# Shaping an antibody interface against a Magnetobacterium nucleotidyltransferase

The target is a nucleotidyltransferase from Magnetobacterium, possibly a single domain of it: MKDIDRIKQILNESQKELKERFGVTGIGIIGSFARGEQTPESDLDVLVSMDISVSLLEWAGAVNYLSTLLGIKVDVVPVQDIRPELKQTIMQEVIPL

The starting antibody Fv is: VH: QVQLVQSGAEVKKPGESVKVSCKASGYGSTRFAIHWVRQAPGQGLEWMGWIIIGNGNTQYNEKFKGRVTITADKSTSTAYMELSSLRSEDTAVYYCARLSVFDGYWGQGTTVTVSS VL: DIQMTQSPSSLSASVGDRVTITCKASQNVRSFLAWYQQKPGKAPKLLISSATYLQSGVPSRFSGSGSGTDFTLTISSLQPEDFATYFCQQLGPNSVTFGQGTKVEIK

Structure prediction before any mutation:
């Protein structure tokens, strides 16, 4: 199991490239990794904010980039796609980078 | 547990093609990139490209573009690398690998000998 | 593309010696660098990931340091089983490149 601190370090080191290549302007860890409930099979859920002009193809590129880099399936959730009823809970539990 | 098992050694003549297989098992075997890397005798490692078995997405080293085709069969969790128009300098051990910033899993290697 | 240059290309050393191998990247690769050991006829074995993280089962005499463009693999007290070739590897978003290797031979 890769520990959360190593994942945070790698994501922090990737932020410039994520912004320049995929328009990612903010990133945070959510879900089971943020709650400390992850298993060896858990996906990494990542909350992102992006430049409004970013296409769905650039979005898919960011997912593939992170998954390939980390060797973990990464699910990317845009901040604007959070269901309103979950938003307060997610934003209180997110581990920002 | 991640495991990569490759097909056996091949002897080829110049101008022929070779297709090497890599059966992947364990966590993420169809979701993450399987890389192809070769090593000529006494030489270093040379990256050829990658494929994600589950969706067929590929990336190639420009040096090999036009001669290498990387494919996959999702139902058998197997990646393939085919190198065409073989030359004697293509004699090498060909590896498949799963590479990330955390891990490096390698197949056992497949020796391809191209002799005239 | 990113080029990885290792120094030296080869070295001779005795059991017990401290061995240092360097790897320079042509561009900033952050900490996305690995060190591998390879013995004749075998696949590469991962020693160090993310520049400094020792892999499970790898002896503590191996260590990695550096970030950005300059990286070092150190073997603090060389053992008979450490005579091998060592490679650095960077992992980029679209590609992978390897150093040319450093052969460590018995003196």
């Amino acid at each position: 199991m890769k520990d959360i601190d190593r994942i945070k370090q790698i994501l922090n080191e990737s932020q410039k490239e994520l912004k320049e290549r995929f328009g990612v302007t903010g990133i945070g860890i959510i879900g089971s990794f943020a709650r400390g409930e992850q298993t060896p099979e858990s996906d990494l859920d990542v909350l992102v904010s992006m430049d409004i002009s970013v296409s769905l193809l650039e979005w898919a590129g960011a997912v593939n980039y992170l998954s390939t880099l980390l060797g973990i399936k990464v699910d990317v959730v845009p901040v604007q796609d959070i269901r309103p009823e979950l938003k307060q809970t997610i934003m209180q539990e997110v581990i920002p980078l | 547990q991640v495991q990569l098992v490759q097909s056996g050694a091949e002897v080829k003549k110049p101008g022929e093609s070779v297709k090497v297989s890599c059966k992947a098992s364990g966590y993420g075997s169809t979701r993450f990139a399987i890389h192809w890397v070769r090593q000529a005798p006494g030489q270093g490692l040379e990256w050829m490209g990658w494929i994600i078995i589950g969706n067929g997405n590929t990336q190639y080293n420009e040096k090999f573009k036009g001669r290498v085709t990387i494919t996959a069969d999702k139902s058998t969790s197997t990646a393939y690398m085919e190198l065409s128009s073989l030359r004697s300098e293509d004699t090498a051990v060909y590896y498949c690998a799963r590479l990330s910033v955390f891990d490096g899993y390698w197949g056992q290697g497949t020796t391809v000998t191209v002799s005239s | 593309d990113i080029q990885m240059t290792q120094s030296p290309s080869s070295l001779s050393a005795s059991v017990g010696d401290r061995v240092t191998i360097t790897c320079k990247a042509s561009q900033n690769v952050r900490s996305f660098l690995a060190w591998y050991q390879q013995k004749p006829g075998k696949a590469p074995k991962l020693l160090i990931s993310s520049a400094t993280y020792l892999q499970s089962g790898v002896p503590s005499r191996f260590s990695g340091s550096g970030s950005g463009t300059d990286f070092t693999l150190t073997i603090s007290s060389l053992q008979p089983e450490d005579f091998a070739t060592y490679f650095c590897q960077q992992l980029g978003p679209n590609s992978v490149t390897f150093g040319q290797g450093t052969k460590v031979e018995i003196k």

All structures and changes in binding described here come from computation, not measurement.

## The light chain loops and CDR-H3

The first mutant, LC Ser31Gly, is predicted to diminish binding greatly. (LC and HC are the antibody's light and heavy chains, each numbered sequentially.) In CDR-L1, Ser31 hydrogen-bonds to target Glu13. Glycine has no hydroxyl and makes the backbone more flexible. Either could matter, but the mutant cannot be placed reliably on the target. The starting Fv remains the template, the best design so far, on which each new mutant is built.

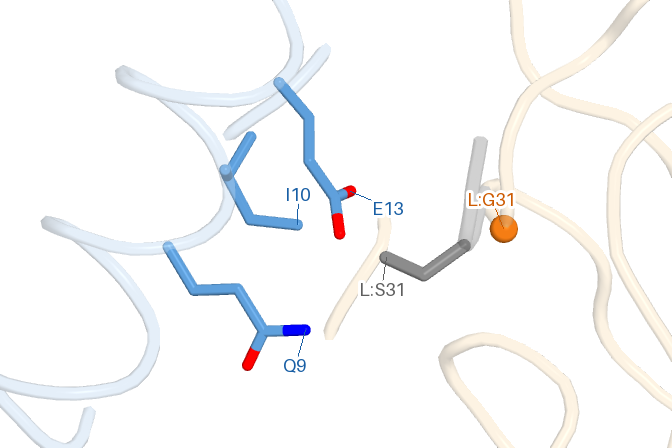
LC Ser31Gly is shown with the old side chain in gray, the new residue in orange, and target Gln9, Ile10 and Glu13 in blue. Throughout, dashed lines are the polar contacts of just the one model drawn; some don't hold up in repeat predictions, and the text doesn't count them.

HC Ser100Thr, in CDR-H3, is computed to be unfavorable and is dropped. The serine only grazes target Thr68 through Gly71. Threonine keeps the hydroxyl and adds a methyl branch, which may sit awkwardly here, though its contacts are uncertain.

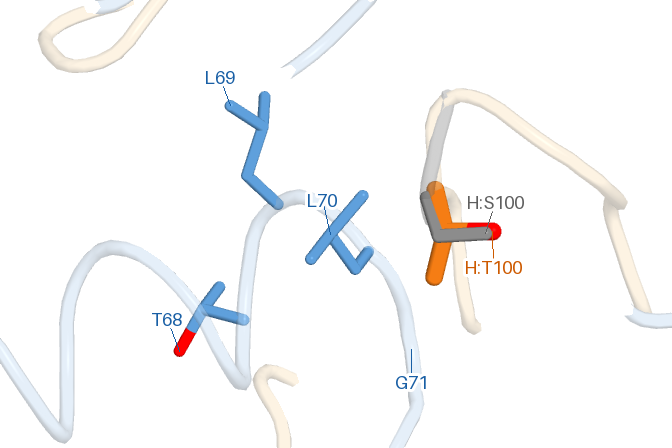
HC Ser100Thr is shown beside target Thr68, Leu69, Leu70 and Gly71.

With LC Asn94Gln, predicted binding is essentially unchanged, and the template stays. In CDR-L3, Asn94 hydrogen-bonds to target Arg21, which the longer glutamine only brushes. That bond therefore seems to contribute little, as often happens when water can replace a polar partner.

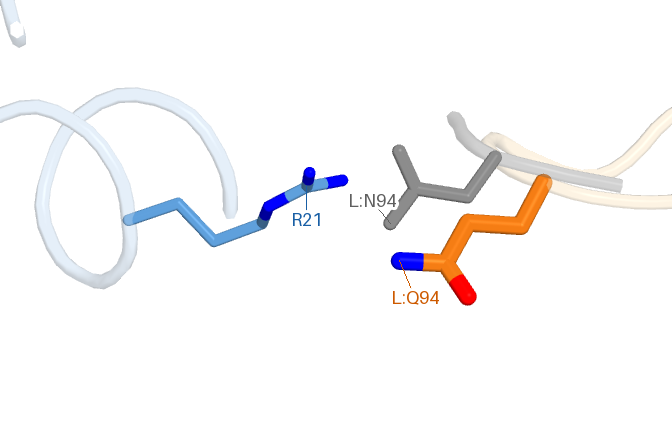
LC Asn94Gln is shown with target Arg21.

HC Ser100Met brings a large predicted loss and is discarded. Serine's light contact with target Thr68 through Gly71 gives way to a complex with no dependable arrangement. Taken with the threonine result, this suggests that extra nonpolar bulk suits the position poorly.

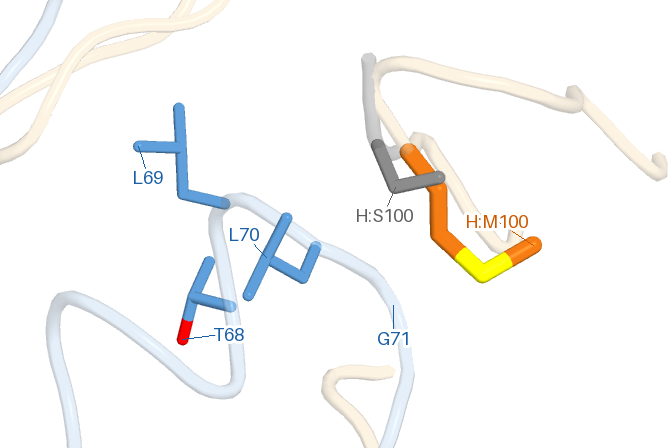
HC Ser100Met is shown against target Thr68 through Gly71.

The HC Asp103Asn mutant is expected to be a weaker binder, so the aspartate stays. In the template it forms a salt bridge with target Lys2. The new contacts cannot be assigned, but asparagine has nearly the same shape without the charge, so the charge is probably what counts.

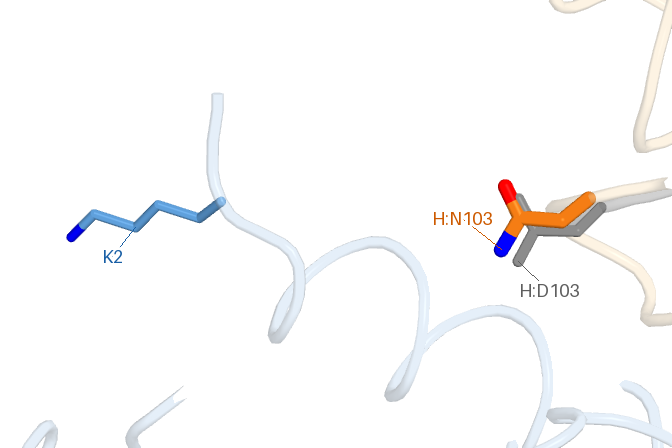
HC Asp103Asn is shown with target Lys2.

## CDR-H1 and the aromatic contacts

Predicted binding is sharply reduced for HC Arg31Leu/Ser100Gly/Phe102Leu, and none of its edits is kept. In the template, HC Arg31 lies against target Lys73, HC Ser100 skims Thr68 through Gly71, and HC Phe102 nestles among Lys2, Arg6, Ile7, Ile10 and Leu70. Losing that ring is a plausible cost, but with simultaneous edits and no trustworthy geometry, no single cause can be picked out.

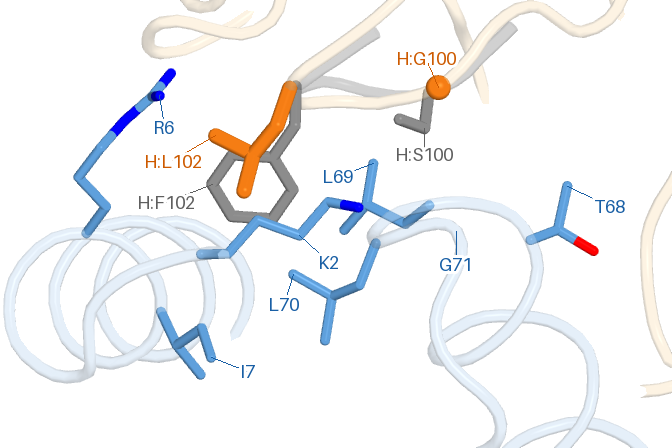
HC Phe102Leu and Ser100Gly are overlaid on the earlier design's pose, near target Lys2, Arg6, Ile7 and Thr68 through Gly71.

HC Tyr27Leu with LC Phe32Ala/Tyr53Arg is computed to be highly unfavorable and is set aside. HC Tyr27 has only glancing contacts in the template, whereas LC Phe32 covers target Ile10, Glu13 and Leu69, and LC Tyr53 rests on target Arg6 and hydrogen-bonds to Gln9. Alanine would uncover a hydrophobic patch, and arginine would bring like charge toward Arg6. Both explanations are tentative, since the mutant's placement is unresolved.

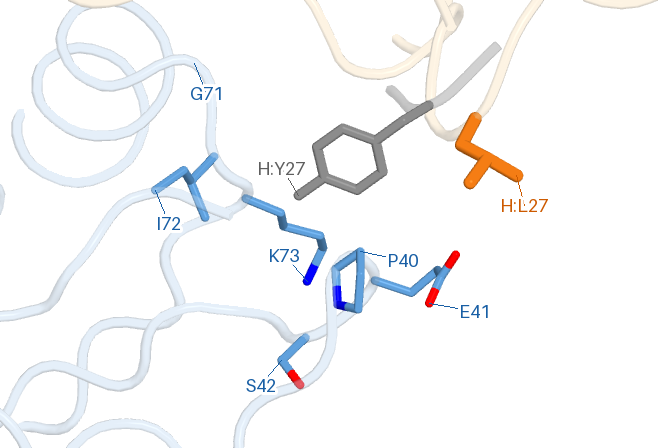
HC Tyr27Leu is overlaid on the earlier design's pose, near target Pro40 through Ser42 and Gly71 through Lys73.

## The heavy chain and the target's loops

HC Ile52Trp, in CDR-H2, gives a predicted gain and becomes the template. Isoleucine scarcely reaches target Thr68, while the larger indole lies against Ser67. CDR-H1 shifts too: HC Tyr27 meets target Pro40 and HC Arg31 hydrogen-bonds to the Glu41 backbone, while HC Phe32 leaves target Ser67, Ile72 and Lys73. The benefit may come from this resettling as well as from the ring itself.

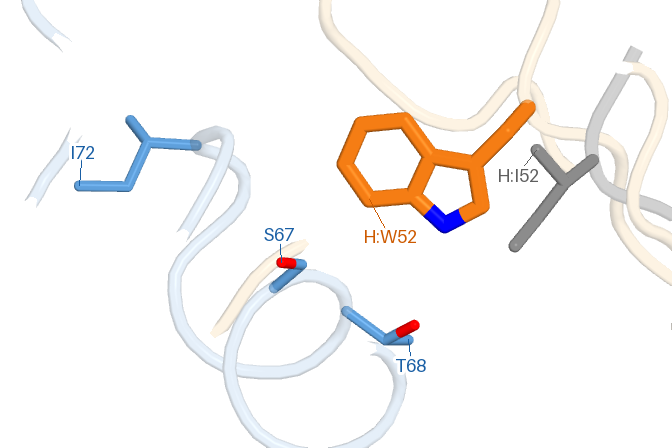
HC Ile52Trp is shown with target Ser67, Thr68 and Ile72.

Combining HC Tyr27Asn/Asp103Gln with LC Tyr53Asp is predicted to diminish binding severely, so the template holds. The edits remove the HC ring on target Pro40 and Glu41, the charge paired with target Lys2, and the LC ring on target Arg6. No convincing bound arrangement emerges. The result agrees with HC Asp103Asn, though the cost cannot be divided among the edits.

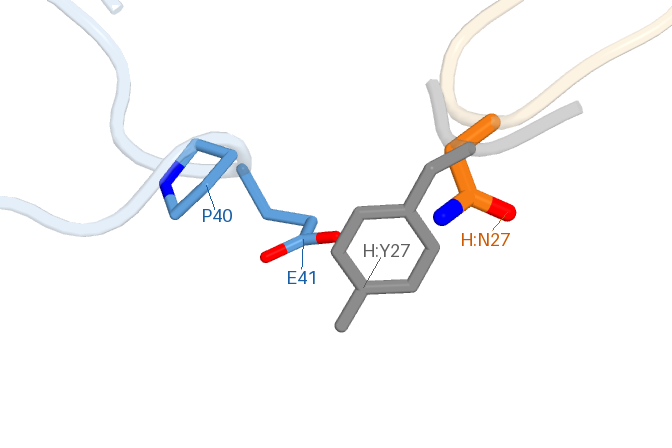
HC Tyr27Asn is shown beside target Pro40 and Glu41.

HC Asn55Asp is computed to be favorable and joins the template. This CDR-H2 asparagine has no lasting contact with the target, whereas aspartate forms a salt bridge with target Lys73. Because the shape hardly changes, the new charge pair is the likely source of the gain. An idle position near a charged target residue can be worth editing.

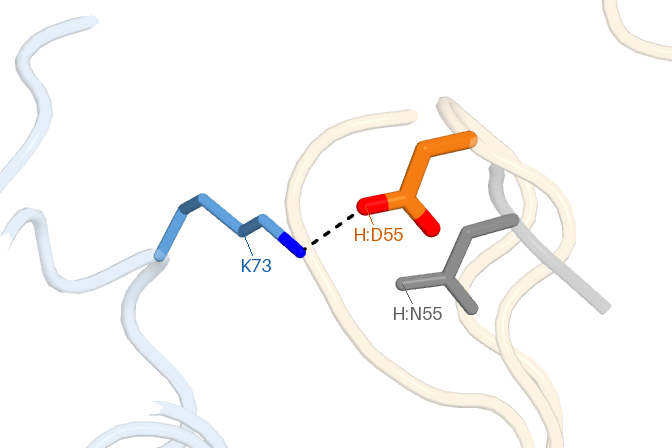
HC Asn55Asp is shown with target Lys73.

HC Arg31Asn/Ser100Asp/Phe102Trp is predicted to boost binding, and all three edits are carried forward. HC Asn31 keeps arginine's contacts with target Glu41, adds a hydrogen bond to the Ser42 backbone, and replaces the salt bridge to Asp43 with a hydrogen bond. HC Asp100 retains serine's contact with target Leu70, reaches Gly71 and forms a salt bridge with Lys2, something threonine and methionine cannot offer.

HC Trp102 stays on target Arg6 and Ile10 but gives up Lys2, Ile7 and Leu70, and LC Ser49, Ser50 and Tyr53 all release target Arg6. The set is favored as a whole, which need not mean that each edit helps.

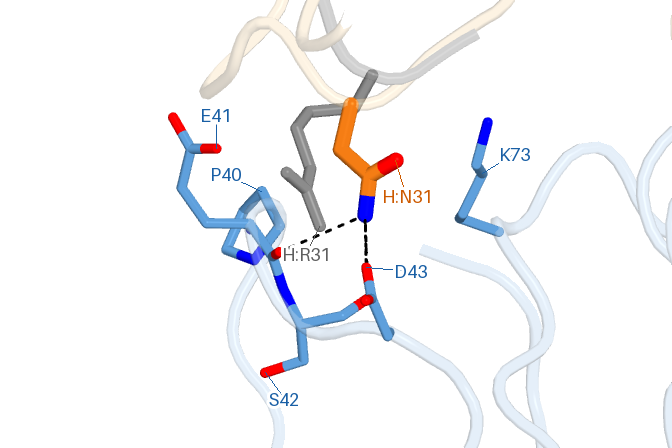
HC Arg31Asn is shown with target Pro40 through Asp43 and Lys73.

## The target's helices and their borders

HC Thr30Ser/Asp55Gln with LC Pro93Ile is expected to be a much weaker binder and is not kept. LC Ile93 extends proline's contact with target Tyr65 to Arg21 and Phe22. However, HC position 30 loses its backbone hydrogen bond to target Glu41, and HC Gln55 touches target Lys73 without a charge pair. The salt bridges from HC Asp103 to target Lys2 and from LC Arg30 to target Glu17 also disappear. These polar losses may outweigh the added packing.

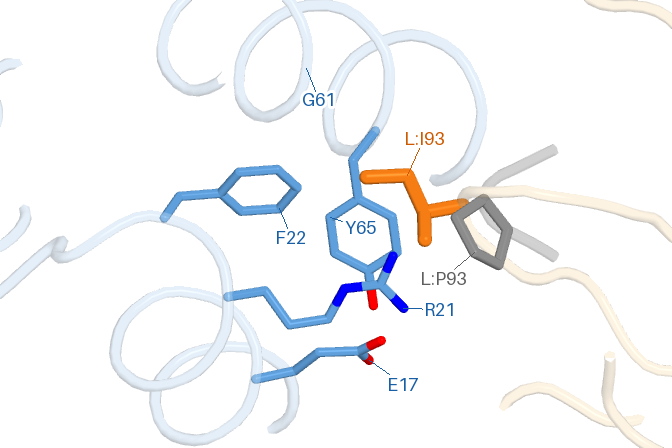
LC Pro93Ile is shown among target Glu17, Arg21, Phe22 and Tyr65.

For HC Gly28Thr/Val101Ile with LC Arg30Tyr, the predicted loss is large, leaving the template as it is. HC position 28 remains marginal, and HC Ile101 reproduces valine's contacts with target Ile10 and Leu69, including the backbone hydrogen bond to Leu69. LC Tyr30 merely leans on target Glu17, where arginine forms a salt bridge and also engages Glu13. That exchange or crowding by the larger HC residues could be responsible, but the contacts do not settle it.

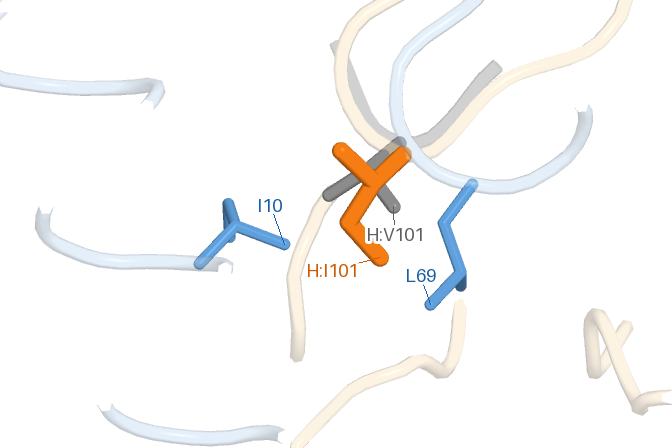
HC Val101Ile is shown with target Ile10 and Leu69.

LC Leu91His, in CDR-L3, is computed to be strongly unfavorable, so leucine stays. It contacts target Leu69, and histidine keeps that contact while touching and hydrogen-bonding to Thr68. HC Trp50 and Trp102 gain contacts too, but HC Asp103 loses its salt bridge to target Lys2. That loss, or the cost of putting a polar ring against a hydrophobic residue, may exceed the value of the additions.

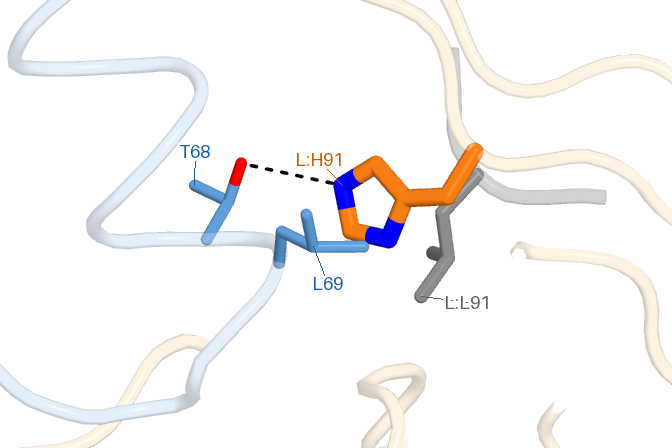
LC Leu91His is shown beside target Thr68 and Leu69.

## Around target Lys2, Gly71 and Glu17

Predicted binding is greatly reduced by HC Asp100Asn, and the template keeps its aspartate. Asparagine still touches target Gly71 but loses Leu70 and the salt bridge to Lys2. HC Asn31 also lets go of target Glu41 and Asp43, and renewed LC contacts with target Arg6 do not compensate. This single edit between similar shapes suggests that negative charge at HC position 100 is important in this template.

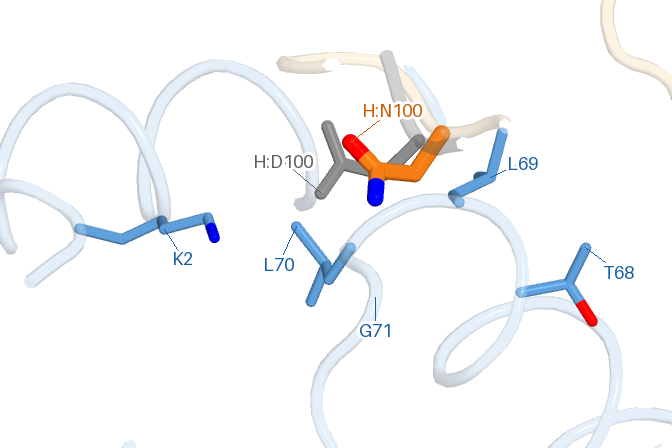
HC Asp100Asn is shown with target Lys2 and Thr68 through Gly71.

HC Phe32Tyr/Trp52Ile with LC Arg30Tyr is expected to be a stronger binder and becomes the template. Where HC Phe32 has no persistent contact, tyrosine lies against target Lys2, Gly71 and Ile72. Returning HC position 52 to isoleucine gives up target Ser67, Gly71 and Ile72 but keeps Lys73. New backbone-to-backbone hydrogen bonds join HC Asn31 to target Lys73 and HC Ala33 to target Gly71, so the smaller residue may let CDR-H1 settle closer. HC Asn31 also trades its bond with target Asp43 for one with the Pro40 backbone.

LC Tyr30 touches target Glu13 and Glu17, with a hydrogen bond to Glu17 in place of arginine's salt bridge. This edit appears in both a favored and a disfavored mutant, so its own contribution is unknown.

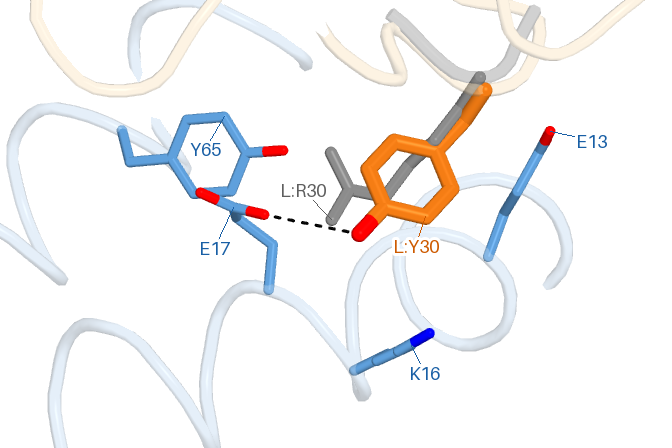
LC Arg30Tyr is shown with target Glu13, Lys16, Glu17 and Tyr65.

## The whole interface

The best design carries HC Arg31Asn/Phe32Tyr/Asn55Asp/Ser100Asp/Phe102Trp and LC Arg30Tyr, and its predicted binding is greatly improved over the start.

Its sequence is: VH: QVQLVQSGAEVKKPGESVKVSCKASGYGSTNYAIHWVRQAPGQGLEWMGWIIIGDGNTQYNEKFKGRVTITADKSTSTAYMELSSLRSEDTAVYYCARLDVWDGYWGQGTTVTVSS VL: DIQMTQSPSSLSASVGDRVTITCKASQNVYSFLAWYQQKPGKAPKLLISSATYLQSGVPSRFSGSGSGTDFTLTISSLQPEDFATYFCQQLGPNSVTFGQGTKVEIK

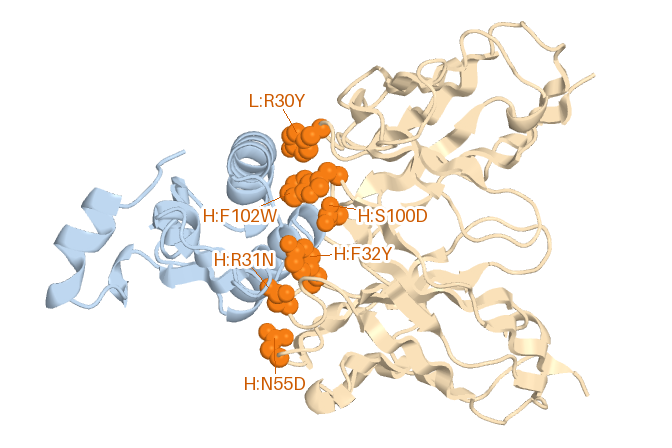
The final complex is shown with the target in pale blue, the antibody in pale orange, and side chains that differ from the start as orange spheres.

The predictions most clearly favor short acidic side chains facing the target's lysines: HC Asp100 and Asp103 for Lys2, and HC Asp55 for Lys73. At each position, a single edit shows aspartate outperforming asparagine.

The favored design covers the target's hydrophobic patch of Ile10, Leu69 and Leu70 with HC Val101 and the aromatic rings of HC Trp102 and LC Phe32. HC Tyr27, Asn31 and Tyr32 fit the target's loops through ring contacts and hydrogen bonds to the backbone. Support for these residues comes only from combined edits and modelled contacts. LC Ser31 is favored over glycine beside target Glu13, while the preferred size at HC position 52 seems to depend on its neighbors.

The predictions argue against neutralizing the aspartates, adding nonpolar bulk at HC position 100, putting histidine at LC position 91, or accepting extra contacts at the expense of the salt bridges to target Lys2 and Lys73.